The starting design is a helical minibinder of 77 residues, directed against the ribosomal processing cysteine protease Prp from Clostridia.

Target sequence: MTTVEVYRGPDGLLRGFRAQGHAGAGTSGRDIVCAAVSALTQTAVNALETVAGVQTHPTVDEDAGLLECVLPQGLDAQRARTADIVLRTVRQGLMDIQTSYPRHVRVLLKEWR

Starting design: QHSAELVMFQLALANFRRNPRVSERELEKLERLIERIRRDPDDEEAREEAKSLIRSLARSSGDRVVLVFFHWFFGRR

The binder's first helix lies along the target helix running from Ile32 to Asn46. Its fourth helix rests Val68, Phe69 and Trp72 between that target helix and the neighbouring strands, while binder Arg59 pairs with target Glu62. All structures here, like all gains, losses and neutral effects, are computed rather than measured. Each mutant carries substitutions in the binder and is compared with the template, the best design so far.

## Mutant 1

Arginine 18, which hydrogen-bonds to target Asn46, goes to glutamate, and arginine 76, which grazes target Asp63, goes to lysine. Swapped into the template, the pair leaves predicted binding about the same. Glu18 has no steady contact, while Lys76 forms a salt bridge with target Asp63. The changes may offset each other, or both may matter little.

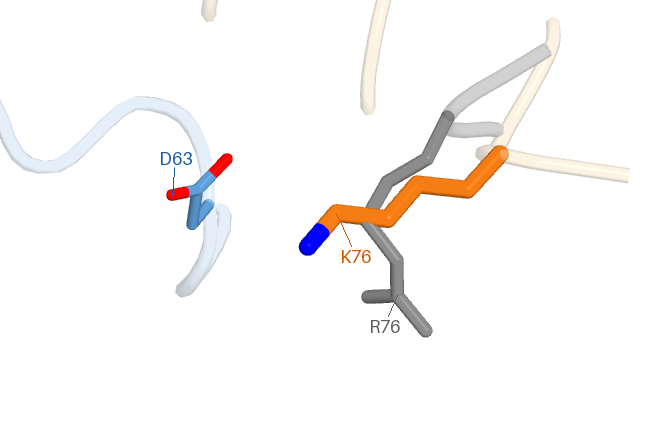
Arginine 76 to lysine beside target Asp63, with the old side chain gray, the new one orange and the target blue. Only one of the repeated predictions is pictured each time, with dashes for its possible hydrogen bonds; the discussion ignores those that don't recur across predictions.

## Mutant 2

The substitution is arginine 64 to lysine, at a residue resting against target Val60. If we introduce it, we expect steady binding. Lysine keeps the contact, probably because it offers a similar aliphatic stem and charge.

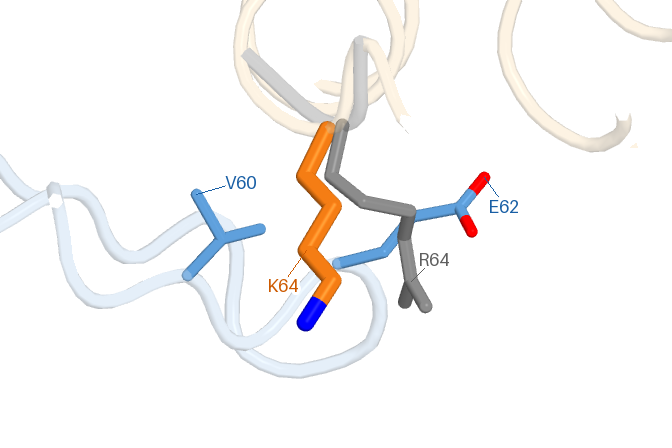
Arginine 64 to lysine, with target Val60 and Glu62.

## Mutant 3

Arginine 64 to tyrosine accompanies leucine 67 to alanine; the old residues touch target Val60 and Glu62, respectively. The prediction is a far worse binder. Both contacts persist, but binder Val7, Val65 and Trp72 each lose some packing. A shorter side chain at 67 or a rigid ring at 64 could disturb the helix's seating.

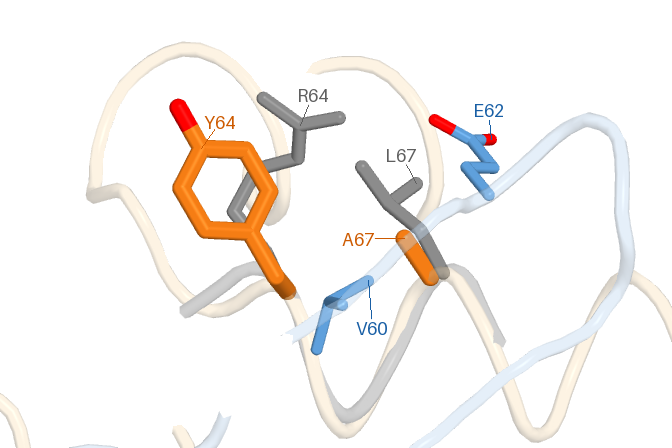
Arginine 64 to tyrosine and leucine 67 to alanine, with target Val60 and Glu62.

## Mutant 4

Leucine 67, lying against target Glu62, goes to histidine. Computed against the template, the outcome is negative for binding. His67 finds no steady partner, and binder Leu11 and Asn15 lose contacts with target Gln42, although others form elsewhere. A polar ring seems a poor replacement for aliphatic packing here.

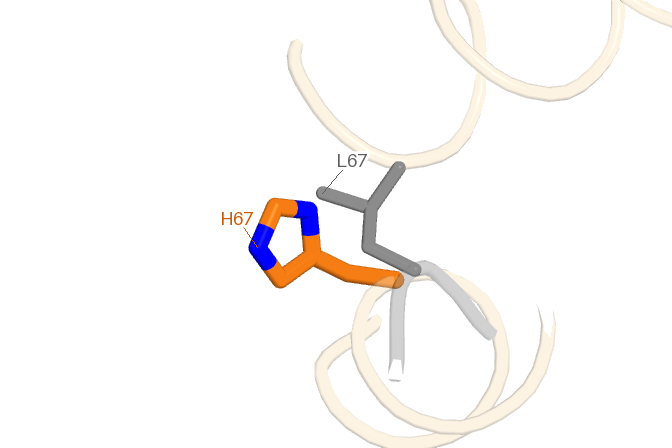
Leucine 67 to histidine, with the old binder laid onto the new pose and no target residue near enough to draw.

## Mutant 5

Arginine 76, at the fringe of target Asp63, goes to lysine alone. Placed in the template, the substitution leaves predicted binding essentially unaltered. Lys76 only brushes target Ala23 and Asp63, so its earlier salt bridge looks incidental.

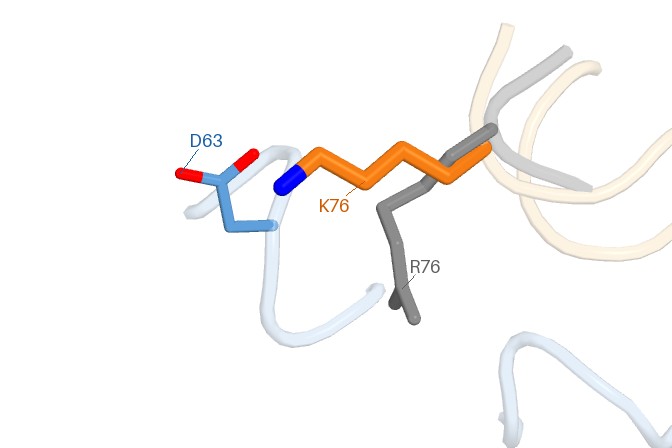
Arginine 76 to lysine, with target Asp63.

## Mutant 6

Leucine 11 to tyrosine accompanies phenylalanine 73 to leucine. Leu11 contacts target Ser38, Ala39 and Gln42, and Phe73 covers target Asp31 and Cys34. With both introduced, we expect looser binding. Tyr11 loses target Ser38 and its backbone hydrogen bond to Gln42, while Leu73 trades target Asp31 for Gly29. Either change in shape could spoil the fit.

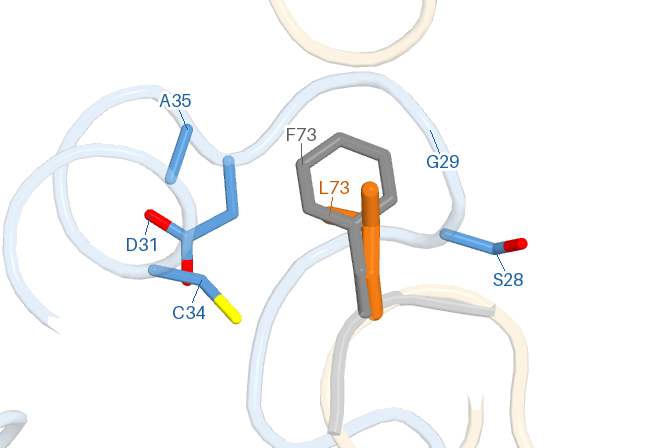
Phenylalanine 73 to leucine, with target Gly29, Asp31 and Cys34.

## Mutant 7

Alanine 4, against target Asp31 and Ile32, goes to isoleucine, and leucine 67, against target Glu62, goes to lysine. The forecast is a much poorer binder. No reliable pose emerges, so contacts cannot explain the result. Crowding at 4 and lost hydrophobicity at 67 are both plausible.

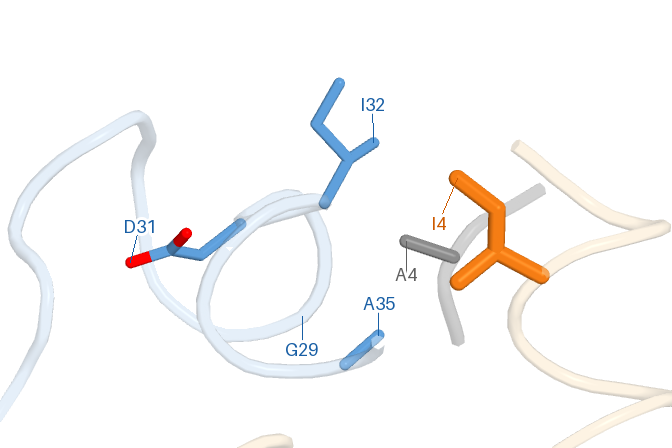
Alanine 4 to isoleucine, with target Asp31 and Ile32.

## Mutant 8

Valine 65 to glutamate accompanies leucine 67 to isoleucine. Val65 touches the target's Pro58 and Leu67, and the binder's Leu67 touches target Glu62. Relative to the template, computed binding is about flat. Glu65 keeps only target Leu67, while Ile67 retains target Glu62, consistent with a bulky aliphatic residue sufficing there.

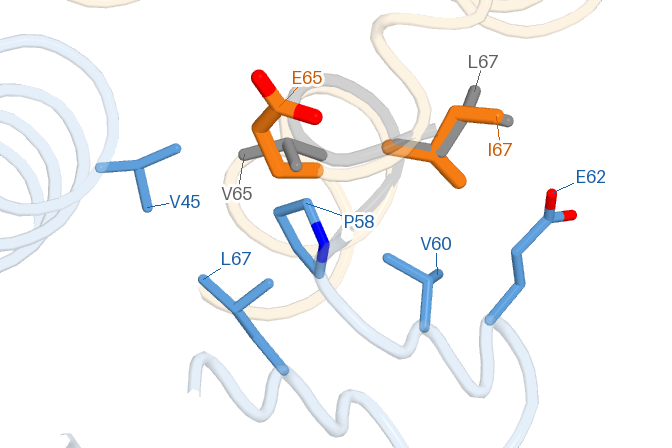
Valine 65 to glutamate and leucine 67 to isoleucine, with target Pro58, Glu62 and Leu67.

## Mutant 9

Valine 68, nestled against target Val60, Gly65 and Leu66, goes to phenylalanine. Swapped in, it impairs predicted binding. The ring additionally reaches target Leu67, but binder Val7 and Leu11 lose contacts with the target helix. Extra bulk probably shifts the binder at the first helix's expense.

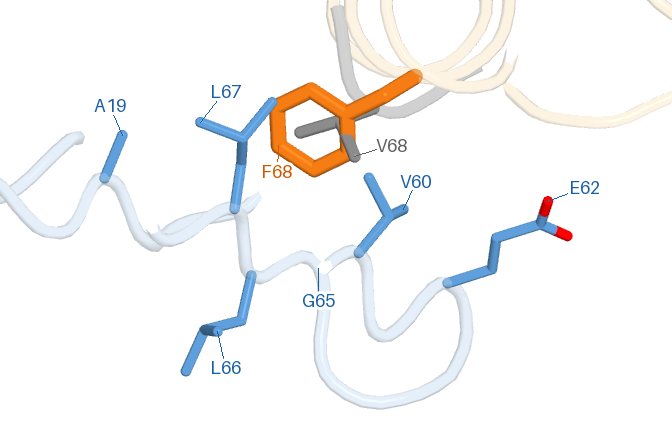
Valine 68 to phenylalanine, with target Val60, Gly65, Leu66 and Leu67.

## Mutant 10

Phenylalanine 74, which has no steady target contact, goes to tyrosine. If we introduce it, we expect tighter binding, and this mutant becomes the template. Tyr74 lies against target Gly29 and hydrogen-bonds through its backbone to target Ser28. Engaging this loop probably explains the gain, though the hydroxyl's role is unclear.

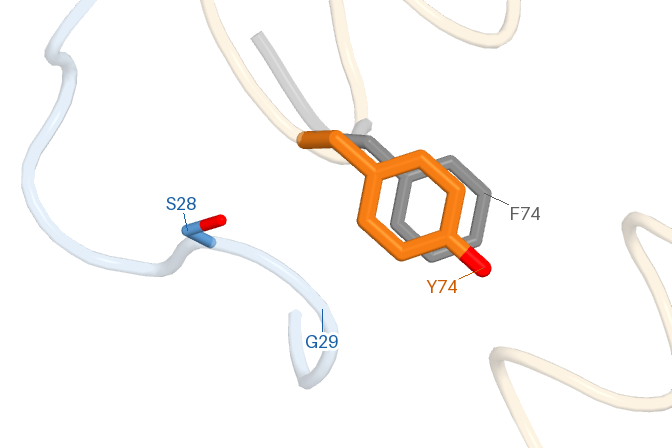
Phenylalanine 74 to tyrosine, with target Ser28 and Gly29.

## Mutant 11

Tryptophan 72 to histidine accompanies phenylalanine 73 to serine. In the template, Trp72 contacts target Thr2, Ala19, Gly21 and Gly65, and Phe73 contacts target Gly29, Asp31 and Cys34. The prediction is a far weaker binder, without a dependable pose. Shrinking both aromatics likely removes much buried surface, though their shares cannot be separated.

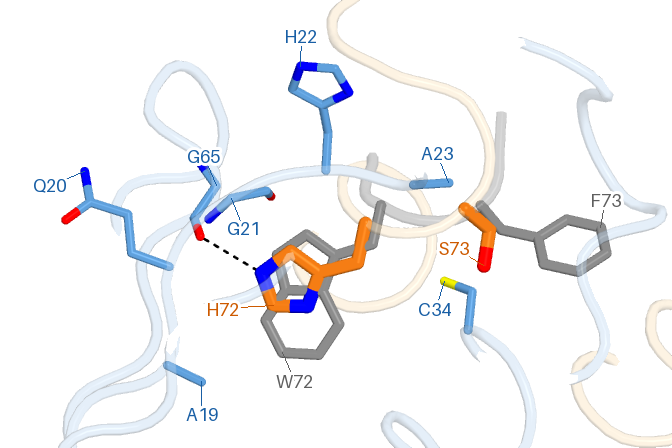
Tryptophan 72 to histidine and phenylalanine 73 to serine, with target Ala19, Gly21, Cys34 and Gly65.

## Mutant 12

Tyrosine 74, which engages target Ser28 and Gly29, goes to lysine. Computed against the template, the outcome is unfavorable for binding. Lys74 holds neither contact, suggesting that a flexible, charged chain cannot replace tyrosine's broad face against this loop.

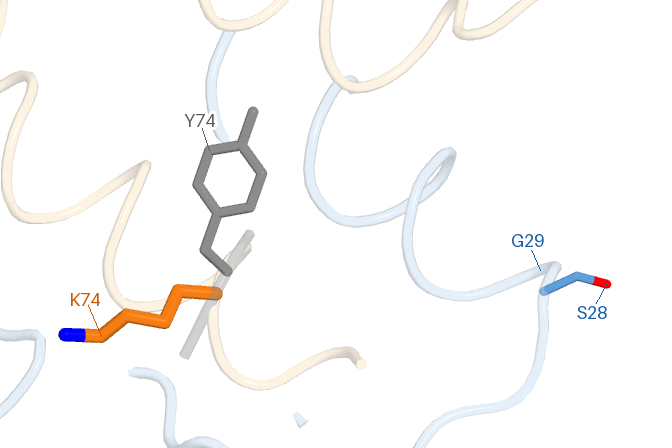
Tyrosine 74 to lysine, with target Ser28 and Gly29.

## Mutant 13

Alanine 4, against target Ile32, goes to arginine, and arginine 64, which touches target Val60 and hydrogen-bonds to its backbone, goes to leucine. Together they severely impair predicted binding. The model cannot place the binder with confidence. Arginine may be too large at 4, and leucine's side chain cannot hydrogen-bond at 64.

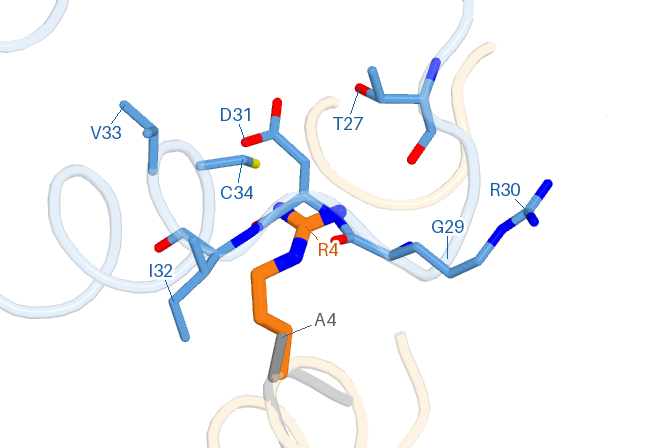
Alanine 4 to arginine, with the mutant laid onto the earlier pose near target Asp31 and Ile32.

## Mutant 14

Alanine 4 to leucine accompanies arginine 59 to tyrosine. Ala4 touches target Ile32, and Arg59 forms a salt bridge with target Glu62. With both introduced, we expect much looser binding. Leu4 adds target Arg30, Tyr59 offers a hydrogen bond in place of the salt bridge, and binder Val7 and Trp72 lose packing. Bulk at 4 or lost charge at 59 may be responsible.

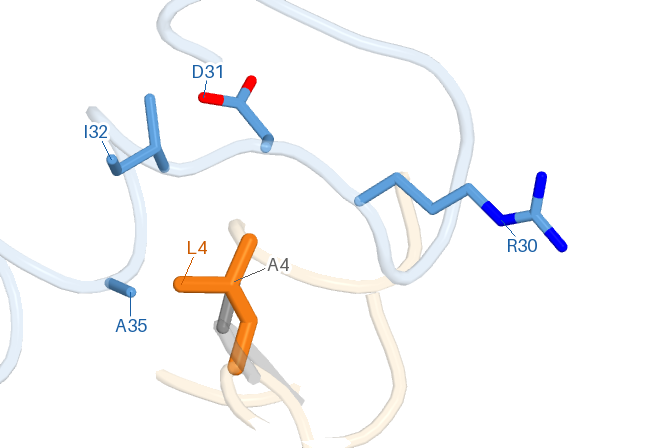
Alanine 4 to leucine, with target Arg30 and Ile32.

## Mutant 15

Arginine 18, against target Asn46, goes to glutamine, and histidine 71, contacting target Ala23, Gly65 and the Glu62 backbone, goes to arginine. The prediction is a roughly neutral change. Gln18 merely skims target Thr50, while Arg71 hydrogen-bonds to the target's Asp63 backbone. Both positions appear to tolerate other polar residues.

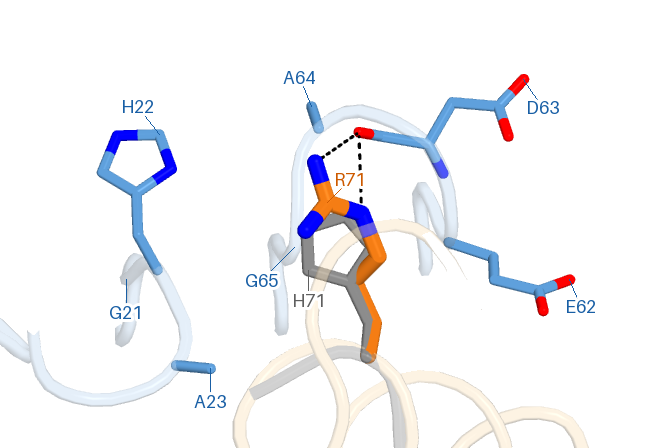
Histidine 71 to arginine, with target Ala23, Glu62, Asp63 and Gly65.

## Mutant 16

Alanine 4, against target Ile32, goes to methionine, and tyrosine 74, against target Ser28 and Gly29, goes to histidine. The computed outcome is strongly negative for binding. Met4 adds target Asp31, but His74 leaves the loop, and binder Val7, Leu11 and Trp72 lose packing. Crowding at 4 may compound the loss at 74.

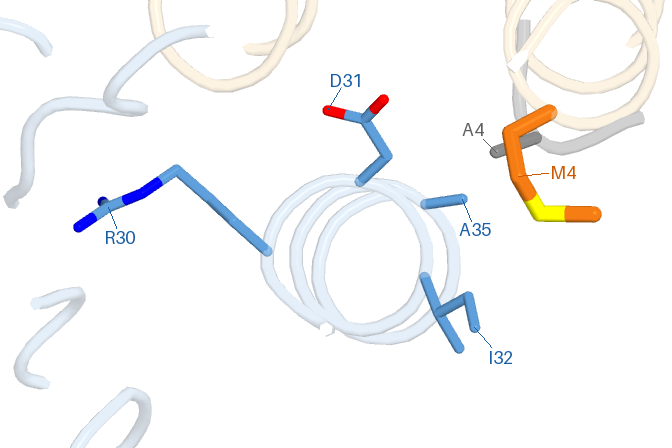
Alanine 4 to methionine, with target Asp31 and Ile32.

## Mutant 17

Glutamine 1, without a steady contact, goes to aspartate, and asparagine 15, hydrogen-bonded to target Gln42 and Asn46, goes to glutamine. Swapped in, the pair boosts predicted binding and is carried forward. Asp1 grazes target Arg30, while Gln15 touches target Gln42 and keeps the bond to Asn46. Binder His71 gains a hydrogen bond to target His22, and Trp72 reaches target Thr41. Charge complementarity or a longer amide may help, but neither is isolated.

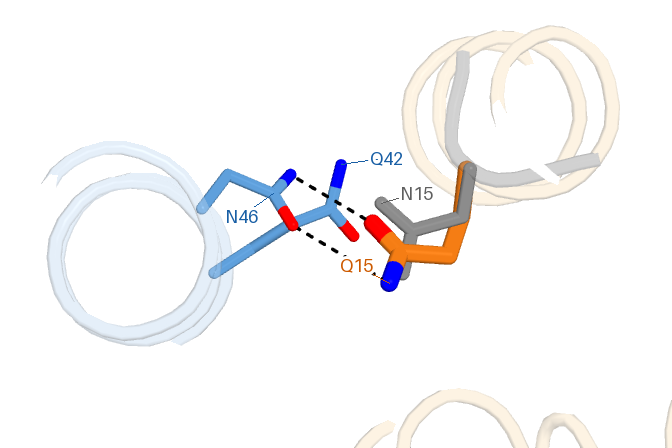
Asparagine 15 to glutamine, with target Gln42 and Asn46.

## Mutant 18

Methionine 8 to histidine accompanies histidine 71 to arginine. Met8 touches target Ala35 and Ser38, and His71 hydrogen-bonds to target His22 and the Glu62 backbone. If we introduce both, we expect little change in binding. His8 keeps the packing and hydrogen-bonds to target Ser38, while Arg71 switches to the target's Asp63 backbone. The new interactions probably balance the old.

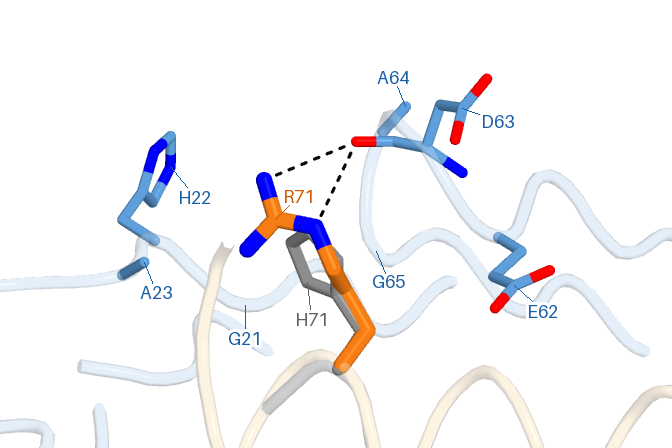
Histidine 71 to arginine, with target His22, Glu62, Asp63 and Gly65.

## Mutant 19

Aspartate 1, just reaching target Arg30, goes to serine, and valine 7, against target Ala35, goes to methionine. The forecast is about equal binding. Ser1's backbone hydrogen-bonds to target Asp31 and Met7 retains target Ala35, while binder His71 and Trp72 lose some contacts. A negative charge at 1 thus seems dispensable.

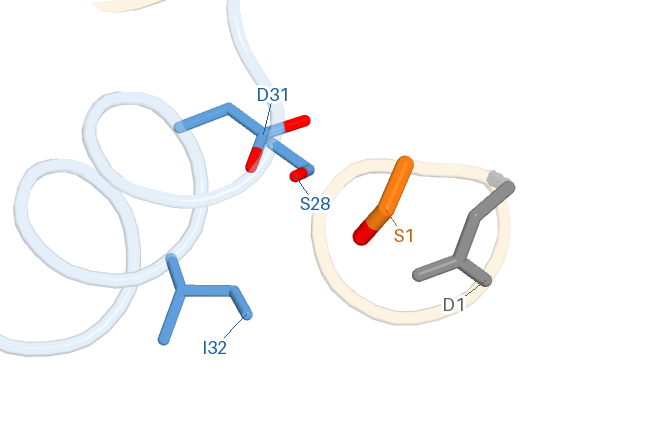
Aspartate 1 to serine, with target Ser28, Asp31 and Ile32.

## Final design and target preferences

The best design is mutant 17, combining glutamine 1 to aspartate, asparagine 15 to glutamine and phenylalanine 74 to tyrosine. It is predicted to bind far better than the start, with a confidently modelled interface.

Final design: DHSAELVMFQLALAQFRRNPRVSERELEKLERLIERIRRDPDDEEAREEAKSLIRSLARSSGDRVVLVFFHWFYGRR

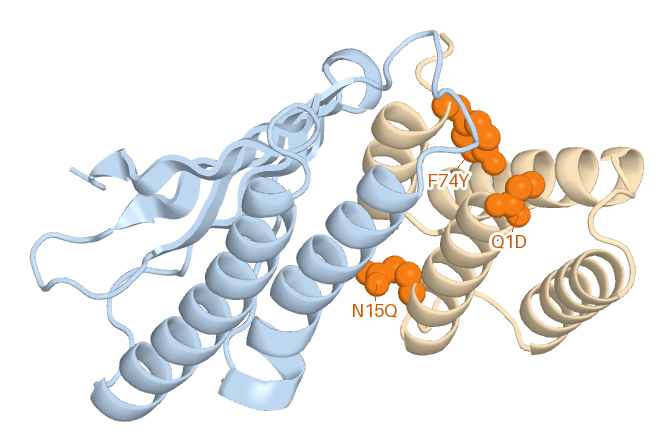
The whole final complex, with the target pale blue, the binder pale orange and side chains differing from the start as orange spheres.

On the binder's fourth helix, the predictions favor compact valine at 68, a bulky aliphatic residue at 67, and tyrosine at 74 against the target's Ser28–Gly29 loop. Aromatic Trp72 and Phe73 appear central, though neither is changed alone. Binder Phe69 is also well packed but is untested.

On the first helix, the predictions favor alanine at 4 beside target Ile32, leucine at 11, and an amide at 15 facing target Asn46. Binder Arg59 complements target Glu62, and position 64 accepts arginine or lysine. Positions 1, 7, 8, 18, 65, 71 and 76 tolerate the alternatives tried, mostly in pairs.

The changes to avoid are phenylalanine at 68, histidine at 67, lysine at 74, and shrinking 72 and 73 together. Every mutant that enlarges position 4 is also predicted to bind far worse, although each carries a second substitution.